# A nanobody against an archaeal Lrp/AsnC ligand binding domain

The target was an Lrp/AsnC ligand binding domain-containing protein from a Marine Group I thaumarchaeote. The site was a largely hydrophobic face of its strands, bordered by loops and a helix. All structures and outcomes described here were computed, and none was tested in the laboratory.

Target sequence: MNISYVLISCEVGAEKSILAELKSLESVKEVSGLFGGYDIIVKLEAMSEEEIKDIVVSKIRNLKKIRTIVVLTVKETQ

Starting nanobody: QVQLVETGGGLVQAGGSLRLSCAASGNIFSINIMGWFRQAPGKQRELVAAIDIGGSIFYADSVKGRFTISRDNTKGSVYLQMNSLKPEDTAVYYCAAFIPRGPGDTDQYWGRGTQVTVSS

This is the structural model for those sequences.
């Protein structure tokens, strides 16, 4: 499993609808709010880094009223 | 390219304190986010605290009120003051730096980690 933390800023007032959309995604394991200039932090788990990138680009980025997205990918090297 | 070196780990009794330091070198002025992650034996690596270039801070709920992250953008350094340490804080702590390039495309750099062991 590959893990990433996705930081999202959105338009004022869109936080609840975006959180609801994010919680519906199977790959989303945790959702938190409030990180300074970012409104939402999402923890993603997926089978590969490629799948995480696809989720971000095709599912998260397409949500209405998103301003910016930053992906923090966790290395699994042991 | 960015290189990260952690220092400050060690053995401490519960209730004690440690201060972790992370020195970055290389392309340090491109770094947007720096942070600390930790990995306990048999667990996934987890985000502990992060700080962006503007000084905005995130803490995991498990460390809120006990840990303080700070950053010196001119030195490319990040610090983690860990107070009121508990045995469950025992882990390898990793420094990380992130340079966003686009949606889903972030350059990431990791230190080798420093061991923190909290005895009961």
């Amino acid at each position: 499993m590959n893990i990433s933390y996705v930081l999202i800023s959105c338009e004022v007032g869109a936080e609840k609808s975006i959180l609801a959309e994010l919680k519906s995604l199977e790959s989303v394991k945790e959702v938190s709010g409030l990180f300074g200039g970012y409104d939402i932090i999402v923890k993603l788990e997926a089978m590969s880094e490629e799948e995480i990138k696809d989720i971000v680009v095709s599912k998260i980025r397409n949500l209405k009223k998103i301003r910016t997205i930053v992906v923090l990918t966790v290395k699994e090297t042991q | 390219q960015v290189q990260l070196v952690e220092t400050g780990g060690g053995l401490v009794q519960a209730g004690g304190s440690l201060r972790l330091s992370c020195a970055a070198s290389g392309n340090i002025f491109s770094i947007n986010i720096m942070g600390w992650f930790r990995q306990a034996p048999g667990k996934q690596r987890e985000l502990v605290a992060a700080i962006d270039i503007g000084g905005s801070i995130f803490y995991a709920d498990s460390v809120k009120g006990r840990f303080t992250i700070s950053r010196d953008n001119t030195k490319g350094s990040v610090y983690l003051q860990m107070n009121s340490l508990k045995p469950e804080d025992t882990a390898v702590y990793y420094c990380a730096a992130f340079i966003p390039r686009g949606p889903g495309d972030t350059d990431q750099y990791w230190g080798r980690g420093t061991q923190v062991t909290v005895s009961s």

Residues are numbered sequentially along each chain, not by an antibody scheme. At the start, the binder's framework covered target Ile3, Tyr5 and Val74, its CDR2 loop lay against target Phe35 and Ile41, and its CDR3 loop followed the target strand from Val70 to Thr73. Each step was made on, and compared with, the best design so far, called the current lead.

Step 1. Tyrosine in place of both Phe58 (CDR2) and Phe98 (CDR3) gave a predicted gain. Binder Tyr58 kept target Ile41 and exchanged Phe35 for Leu7 and Leu34. Binder Tyr98 still rested on target Leu72 but also reached Thr73, hydrogen bonding to its backbone. Tyrosine preserves a ring for hydrophobic packing while adding a polar tip, which may suit an exposed strand. The credit could not be divided, and both replacements entered the current lead.

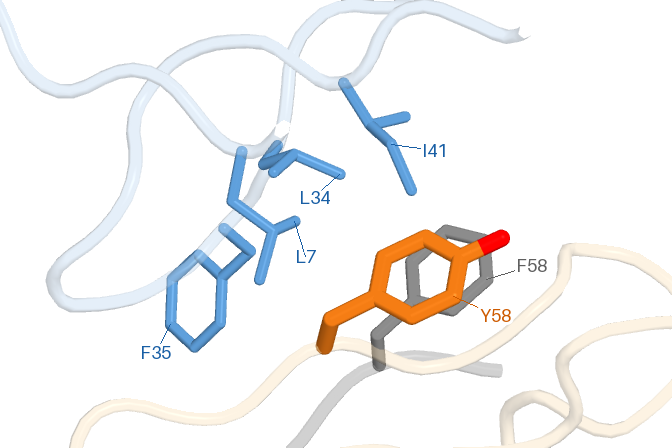
Tyrosine in place of binder Phe58 near target Leu7, Leu34, Phe35 and Ile41, with the old side chain gray, the new one orange and target residues blue. Dashes in these pictures mark polar contacts in a single prediction; a bond that most other predictions lack is treated as absent in the text.

Step 2. Glycine in place of Ile57 (CDR2), with leucine in place of Pro100 (CDR3), left predicted binding about unchanged. Neither original residue had a steady contact. Binder Leu100 now met target Val70 and Gly57 grazed target Phe35, but binder Ile33 left Val70 and Asp52 lost its hydrogen bond to target Tyr38. These shifts may have cancelled, and the lead stayed.

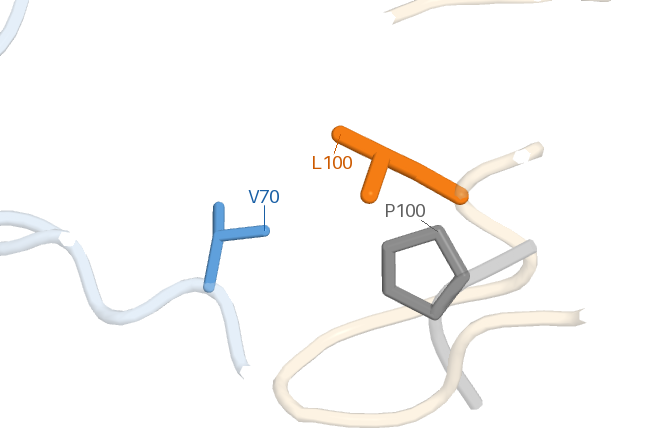
Leucine in place of binder Pro100, beside target Val70.

Step 3. With glutamine in place of Ser56 and serine in place of Tyr58, both in CDR2, predicted affinity fell. Binder Gln56 lay against target Gly37 and Tyr38 as serine had. The small Ser58 retained only target Leu34, giving up Leu7 and Ile41, so lost hydrophobic cover was the likelier cause.

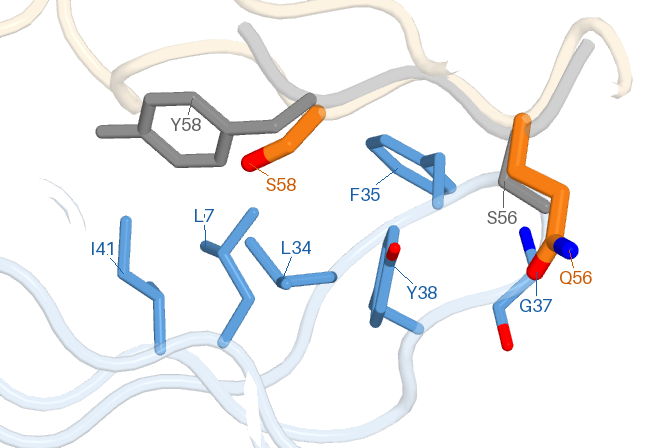
Serine in place of binder Tyr58 and glutamine in place of Ser56, near target Leu7, Leu34, Tyr38 and Ile41.

Step 4. Phenylalanine in place of Tyr98 and arginine in place of Asp105 (CDR3) produced a large predicted loss. No reliable pose emerged. The pair removed the hydroxyl near the backbone of target Thr73 and put a positive charge where aspartate had formed a salt bridge with target Lys53. Either could have contributed.

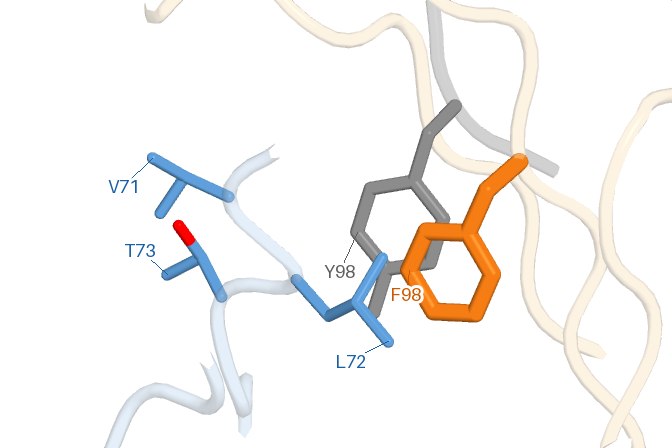
Phenylalanine in place of binder Tyr98, with target Val71, Leu72 and Thr73.

Step 5. The predicted effect of arginine in place of Tyr98 and asparagine in place of Gly104 (CDR3) was negative. Binder Arg98 stayed on target Leu72 but hydrogen bonded to the backbone of Val71 instead of Thr73. Binder Asn104 met target Val57, which glycine had only skimmed. Binder Arg101 also came near target Lys53, so charge repulsion may have compounded the loss of the ring.

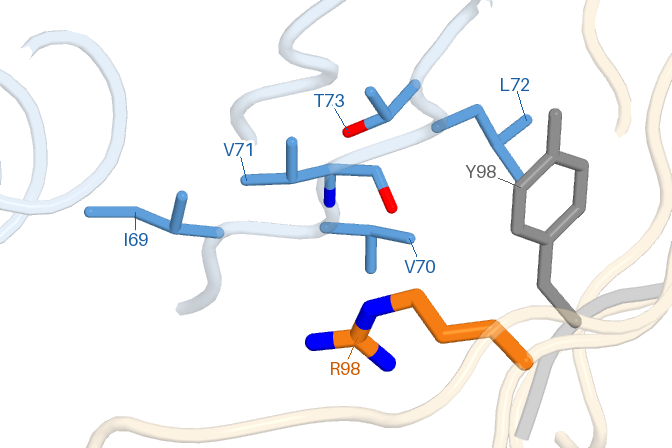
Arginine in place of binder Tyr98, along the target strand from Ile69 to Thr73.

Step 6. Leucine in place of Ile33 (CDR1), together with threonine in place of Tyr98, weakened predicted binding. Binder Leu33 covered target Val70 and Leu72 just as isoleucine had, whereas Thr98 scarcely reached Val71 and Leu72. Threonine was probably too short, and a new hydrogen bond from binder Gln108 to the target's Thr73 backbone did not compensate.

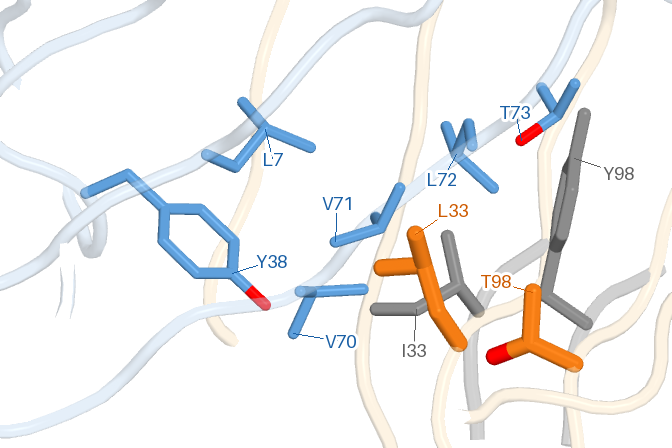
Leucine in place of binder Ile33 and threonine in place of Tyr98, near target Val70, Val71, Leu72 and Thr73.

Step 7. Histidine in place of Ser56 and tyrosine in place of Asp105 were predicted to be tolerated. Binder His56 kept target Gly37 but not Tyr38. Binder Tyr105 exchanged the salt bridge to target Lys53 for a hydrogen bond and still lay against that lysine, perhaps an adequate substitute here. The lead was unchanged.

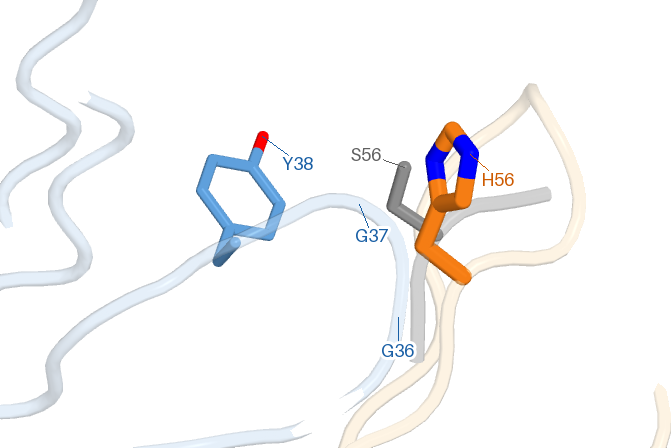
Histidine in place of binder Ser56, beside target Gly36, Gly37 and Tyr38.

Step 8. Predicted affinity fell sharply with aspartate in place of Ser56 and leucine in place of Tyr98. The variant had no dependable pose to inspect. Leucine could not offer tyrosine's hydrogen bond to target Thr73, and aspartate may have been costly to bury against target Gly37 and Tyr38.

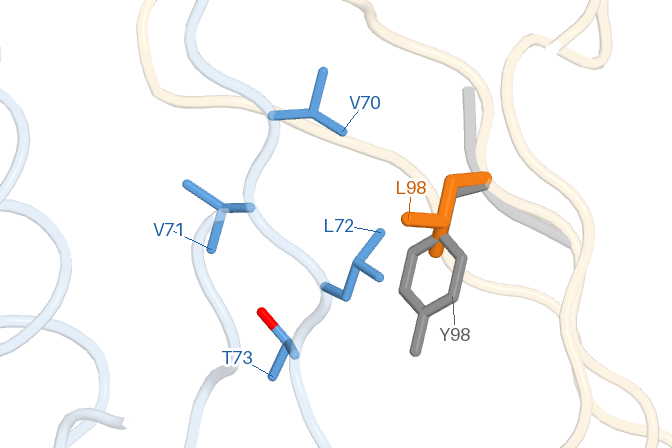
Leucine in place of binder Tyr98, with the variant laid onto the earlier pose beside target Val70 to Thr73.

Step 9. Phenylalanine in place of Asp52 (CDR2) and leucine in place of Tyr98 brought a predicted loss. The pose shifted. Binder Phe52 gave up the hydrogen bond to target Tyr38 and settled on Leu7, Leu34 and Asp39, while binder Tyr58 lost Leu7. Binder Leu98 touched target Val70 and Leu72 but not Thr73. The new packing apparently did not repay the missing polar contacts.

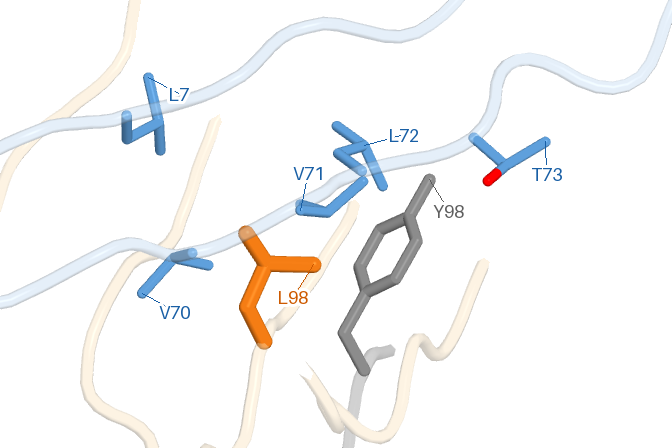
Leucine in place of binder Tyr98, near target Leu7, Val70, Leu72 and Thr73.

Step 10. Leucine in place of Ala50 (CDR2) and glutamate in place of Tyr58 had a roughly neutral predicted effect. In a shifted pose, binder Leu50 pressed on target Leu72, which alanine had hardly reached, while Glu58 kept only target Ile41. Packing gained in one spot may have offset packing lost in another. The pair was not adopted.

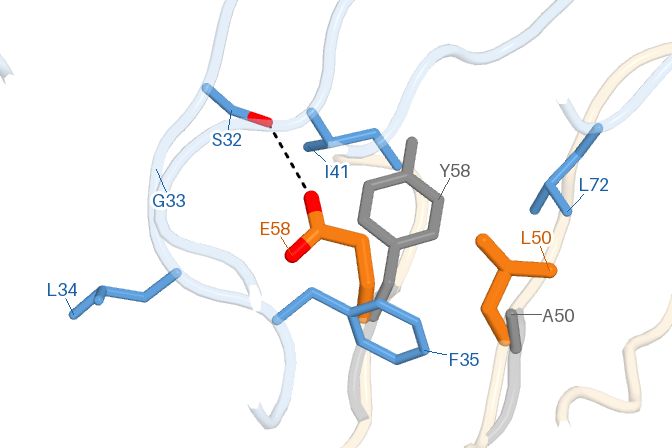
Glutamate in place of binder Tyr58 and leucine in place of Ala50, with the old binder laid onto the new pose near target Leu34, Phe35, Ile41 and Leu72.

Step 11. Tryptophan in place of Tyr98, with serine in place of Gly104, was predicted to be damaging. Binder Trp98 kept target Leu72 but lost Thr73 and its hydrogen bond, and Ser104 found no lasting partner. The bond from binder Asp52 to target Tyr38 also disappeared. A larger ring did not seem to reproduce tyrosine's fit.

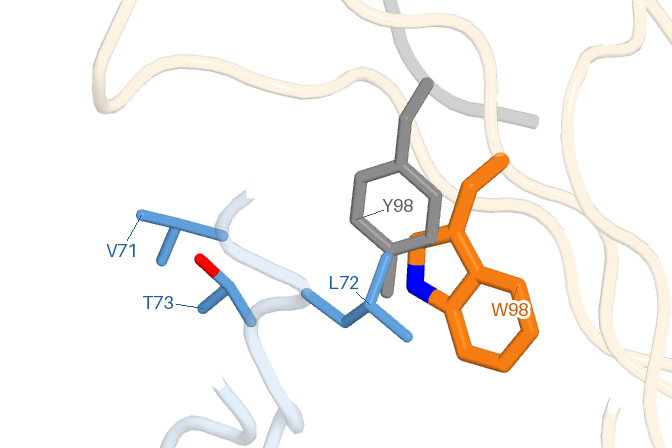
Tryptophan in place of binder Tyr98, with target Val71, Leu72 and Thr73.

Step 12. Glutamate in place of Pro100 and aspartate in place of Gln108, both in CDR3, yielded a large predicted gain. The contacts did little to explain it. Binder Glu100 only brushed target Ile69, where proline had had no steady partner, and Asp108 kept target Lys75 while losing Thr73. The added negative charge may have complemented a site flanked by target Lys53, Arg61 and Lys75, although neither residue formed a salt bridge. Both replacements were carried into the current lead.

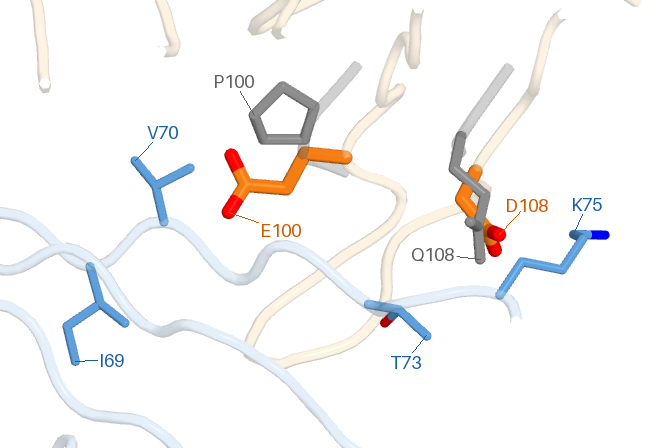
Aspartate in place of binder Gln108 and glutamate in place of Pro100, near target Ile69, Val70, Thr73 and Lys75.

Step 13. Threonine in place of Ser56 and isoleucine in place of Pro103 (CDR3) made little difference to predicted affinity. Binder Thr56 still lay on target Gly37 and Tyr38, and Ile103 rested against target Arg61 as proline had. Both positions seemed to have room for a branched side chain, but the lead remained as it was.

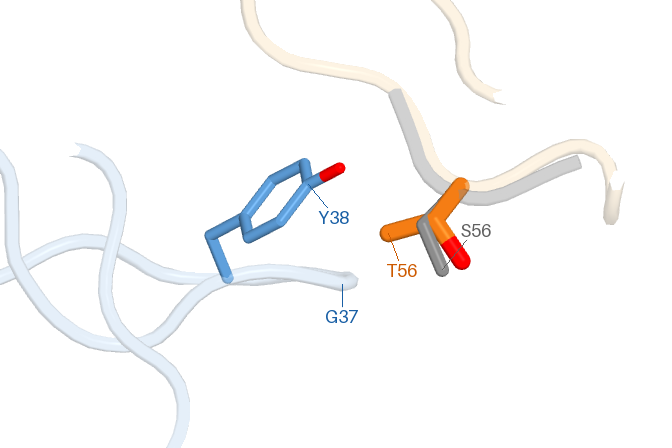
Threonine in place of binder Ser56, beside target Gly37 and Tyr38.

Step 14. Predicted binding was weaker with isoleucine in place of Pro103 and tyrosine in place of Asp105. Binder Ile103 again kept target Arg61. Binder Tyr105 leaned on target Lys53 with neither the salt bridge nor the hydrogen bond seen in step 7. Since Ile103 had been tolerated in step 13, the lost charge pair was the more plausible cause.

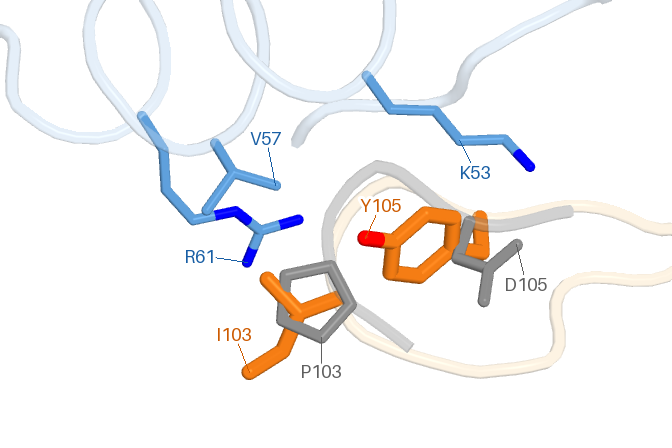
Isoleucine in place of binder Pro103 and tyrosine in place of Asp105, near target Lys53, Val57 and Arg61.

Step 15. Phenylalanine in place of Asp52 and glutamate in place of Tyr98 were predicted to be severely damaging. The complex could not be placed with confidence. The pair removed the residues that hydrogen bonded to target Tyr38 and Thr73, and glutamate would presumably have been a poor cover for the hydrophobic target Leu72.

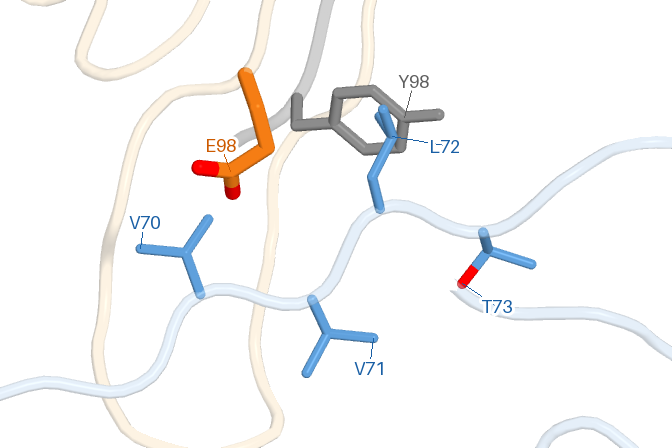
Glutamate in place of binder Tyr98, along target Val70 to Thr73.

Step 16. With valine in place of Ile33 and threonine in place of Ser56, predicted affinity held about level. Binder Val33 maintained contact with target Val70 and Leu72, and Thr56 with target Gly37 and Tyr38. A slightly smaller aliphatic side chain appeared sufficient at position 33, though the lead was retained.

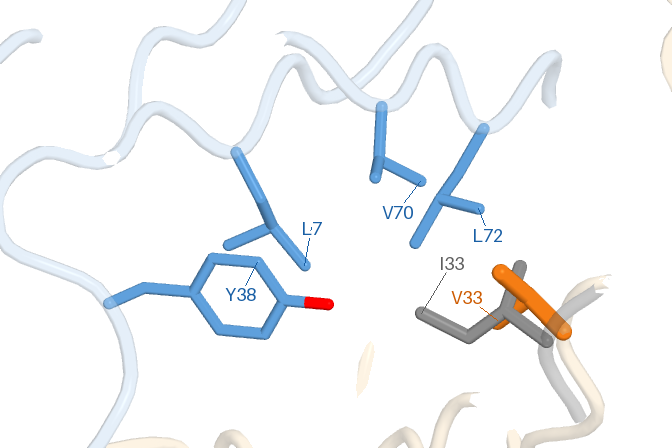
Valine in place of binder Ile33, near target Leu7, Tyr38, Val70 and Leu72.

Step 17. Phenylalanine in place of Tyr98 and tyrosine in place of Asp105 caused a large predicted loss. Binder Phe98 stayed on target Leu72 but lost Thr73 and the backbone hydrogen bond, while Tyr105 had no stable contact in place of the salt bridge to target Lys53. The drop exceeded that of step 14, which also carried Tyr105, suggesting that the hydroxyl of Tyr98 mattered.

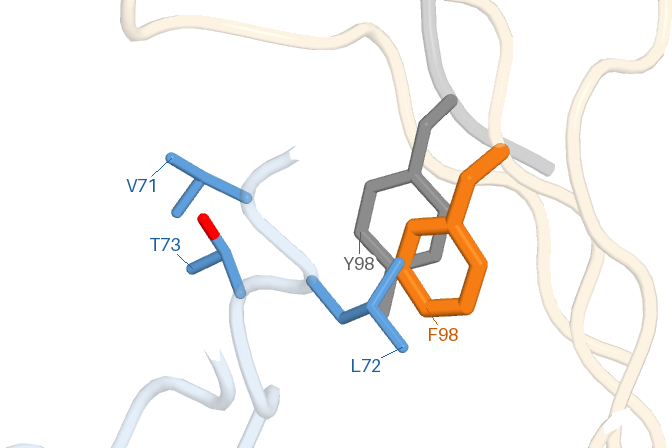
Phenylalanine in place of binder Tyr98, beside target Val71, Leu72 and Thr73.

Step 18. Aspartate in place of Ile57 and asparagine in place of Asp105 had a negative predicted effect. Binder position 57 was marginal to the interface both before and after. Binder Asn105, similar in shape to aspartate but uncharged, no longer held target Lys53, which again pointed to the charge at this position.

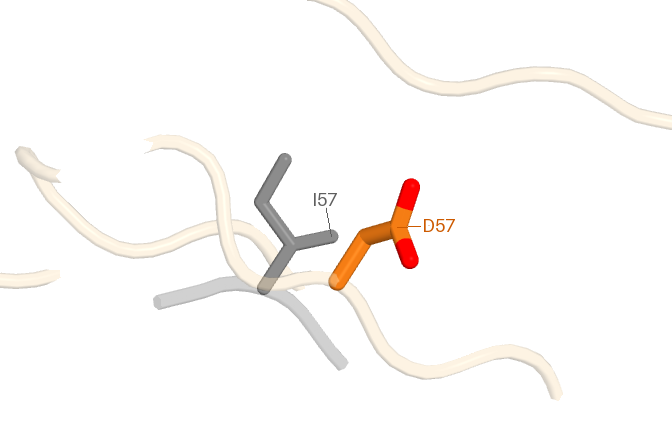
Aspartate in place of binder Ile57, with no target residue close enough to be drawn.

Step 19. Tyrosine in place of Glu100 and glutamate in place of Gly104 lowered predicted affinity. Both engaged the target more than their predecessors had. Binder Tyr100 hydrogen bonded to target Tyr38 and met Val70, and Glu104 lay on target Val56 and Ile69 with a salt bridge to Arg61. However, the pose moved, and binder Ile33, Gln44 and Leu47 lost target Val70, Lys43 and Leu72, respectively. The new contacts may have come at the expense of the established fit.

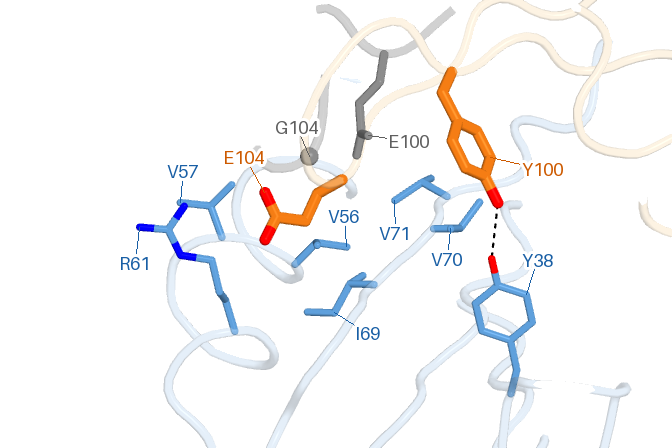
Glutamate in place of binder Gly104 and tyrosine in place of Glu100, near target Tyr38, Val56, Arg61, Ile69 and Val70.

The best design overall was that of step 12, carrying Tyr58, Tyr98, Glu100 and Asp108. Its predicted binding was far stronger than that of the starting nanobody, and its interface was modelled with confidence.

Final nanobody: QVQLVETGGGLVQAGGSLRLSCAASGNIFSINIMGWFRQAPGKQRELVAAIDIGGSIYYADSVKGRFTISRDNTKGSVYLQMNSLKPEDTAVYYCAAYIERGPGDTDDYWGRGTQVTVSS

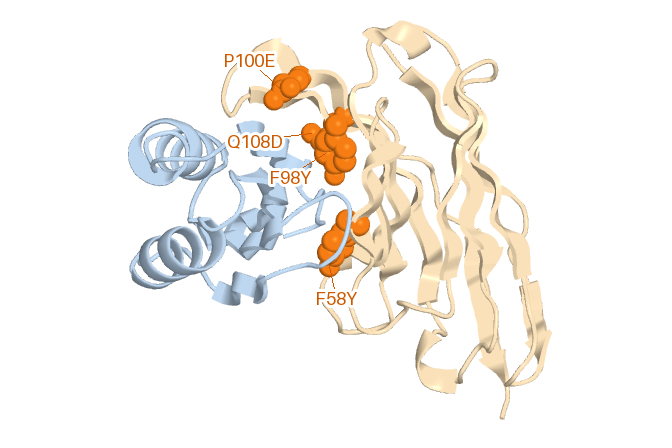
The whole final complex, with the target pale blue, the binder pale orange and the side chains that differ from the start as orange spheres.

Against this target, the predictions favored hydrophobic cover of the strands, secured by polar contacts. Binder position 98 called for tyrosine, lying on target Leu72 and bonding to the Thr73 backbone. Every variant that replaced it fared worse, though each carried a second replacement. An aliphatic residue at binder position 33 covered target Val70 and Leu72, and tyrosine at 58 covered target Leu7, Leu34 and Ile41, although it was dispensable when Leu50 was added. Binder Phe37, Arg45, Leu47 and Trp110, never varied, packed around target Tyr5 and Val74.

At the rim, the predictions favored an acidic CDR3, with Asp105 facing target Lys53 and the pair of Glu100 and Asp108, while binder Asp52 bonded to target Tyr38. Binder positions 56 and 103 accepted modest changes. The changes to avoid, all seen in paired replacements, were losing the tyrosine at 98, removing the charge at 105 from the final design, putting phenylalanine at 52 and giving Gly104 a side chain.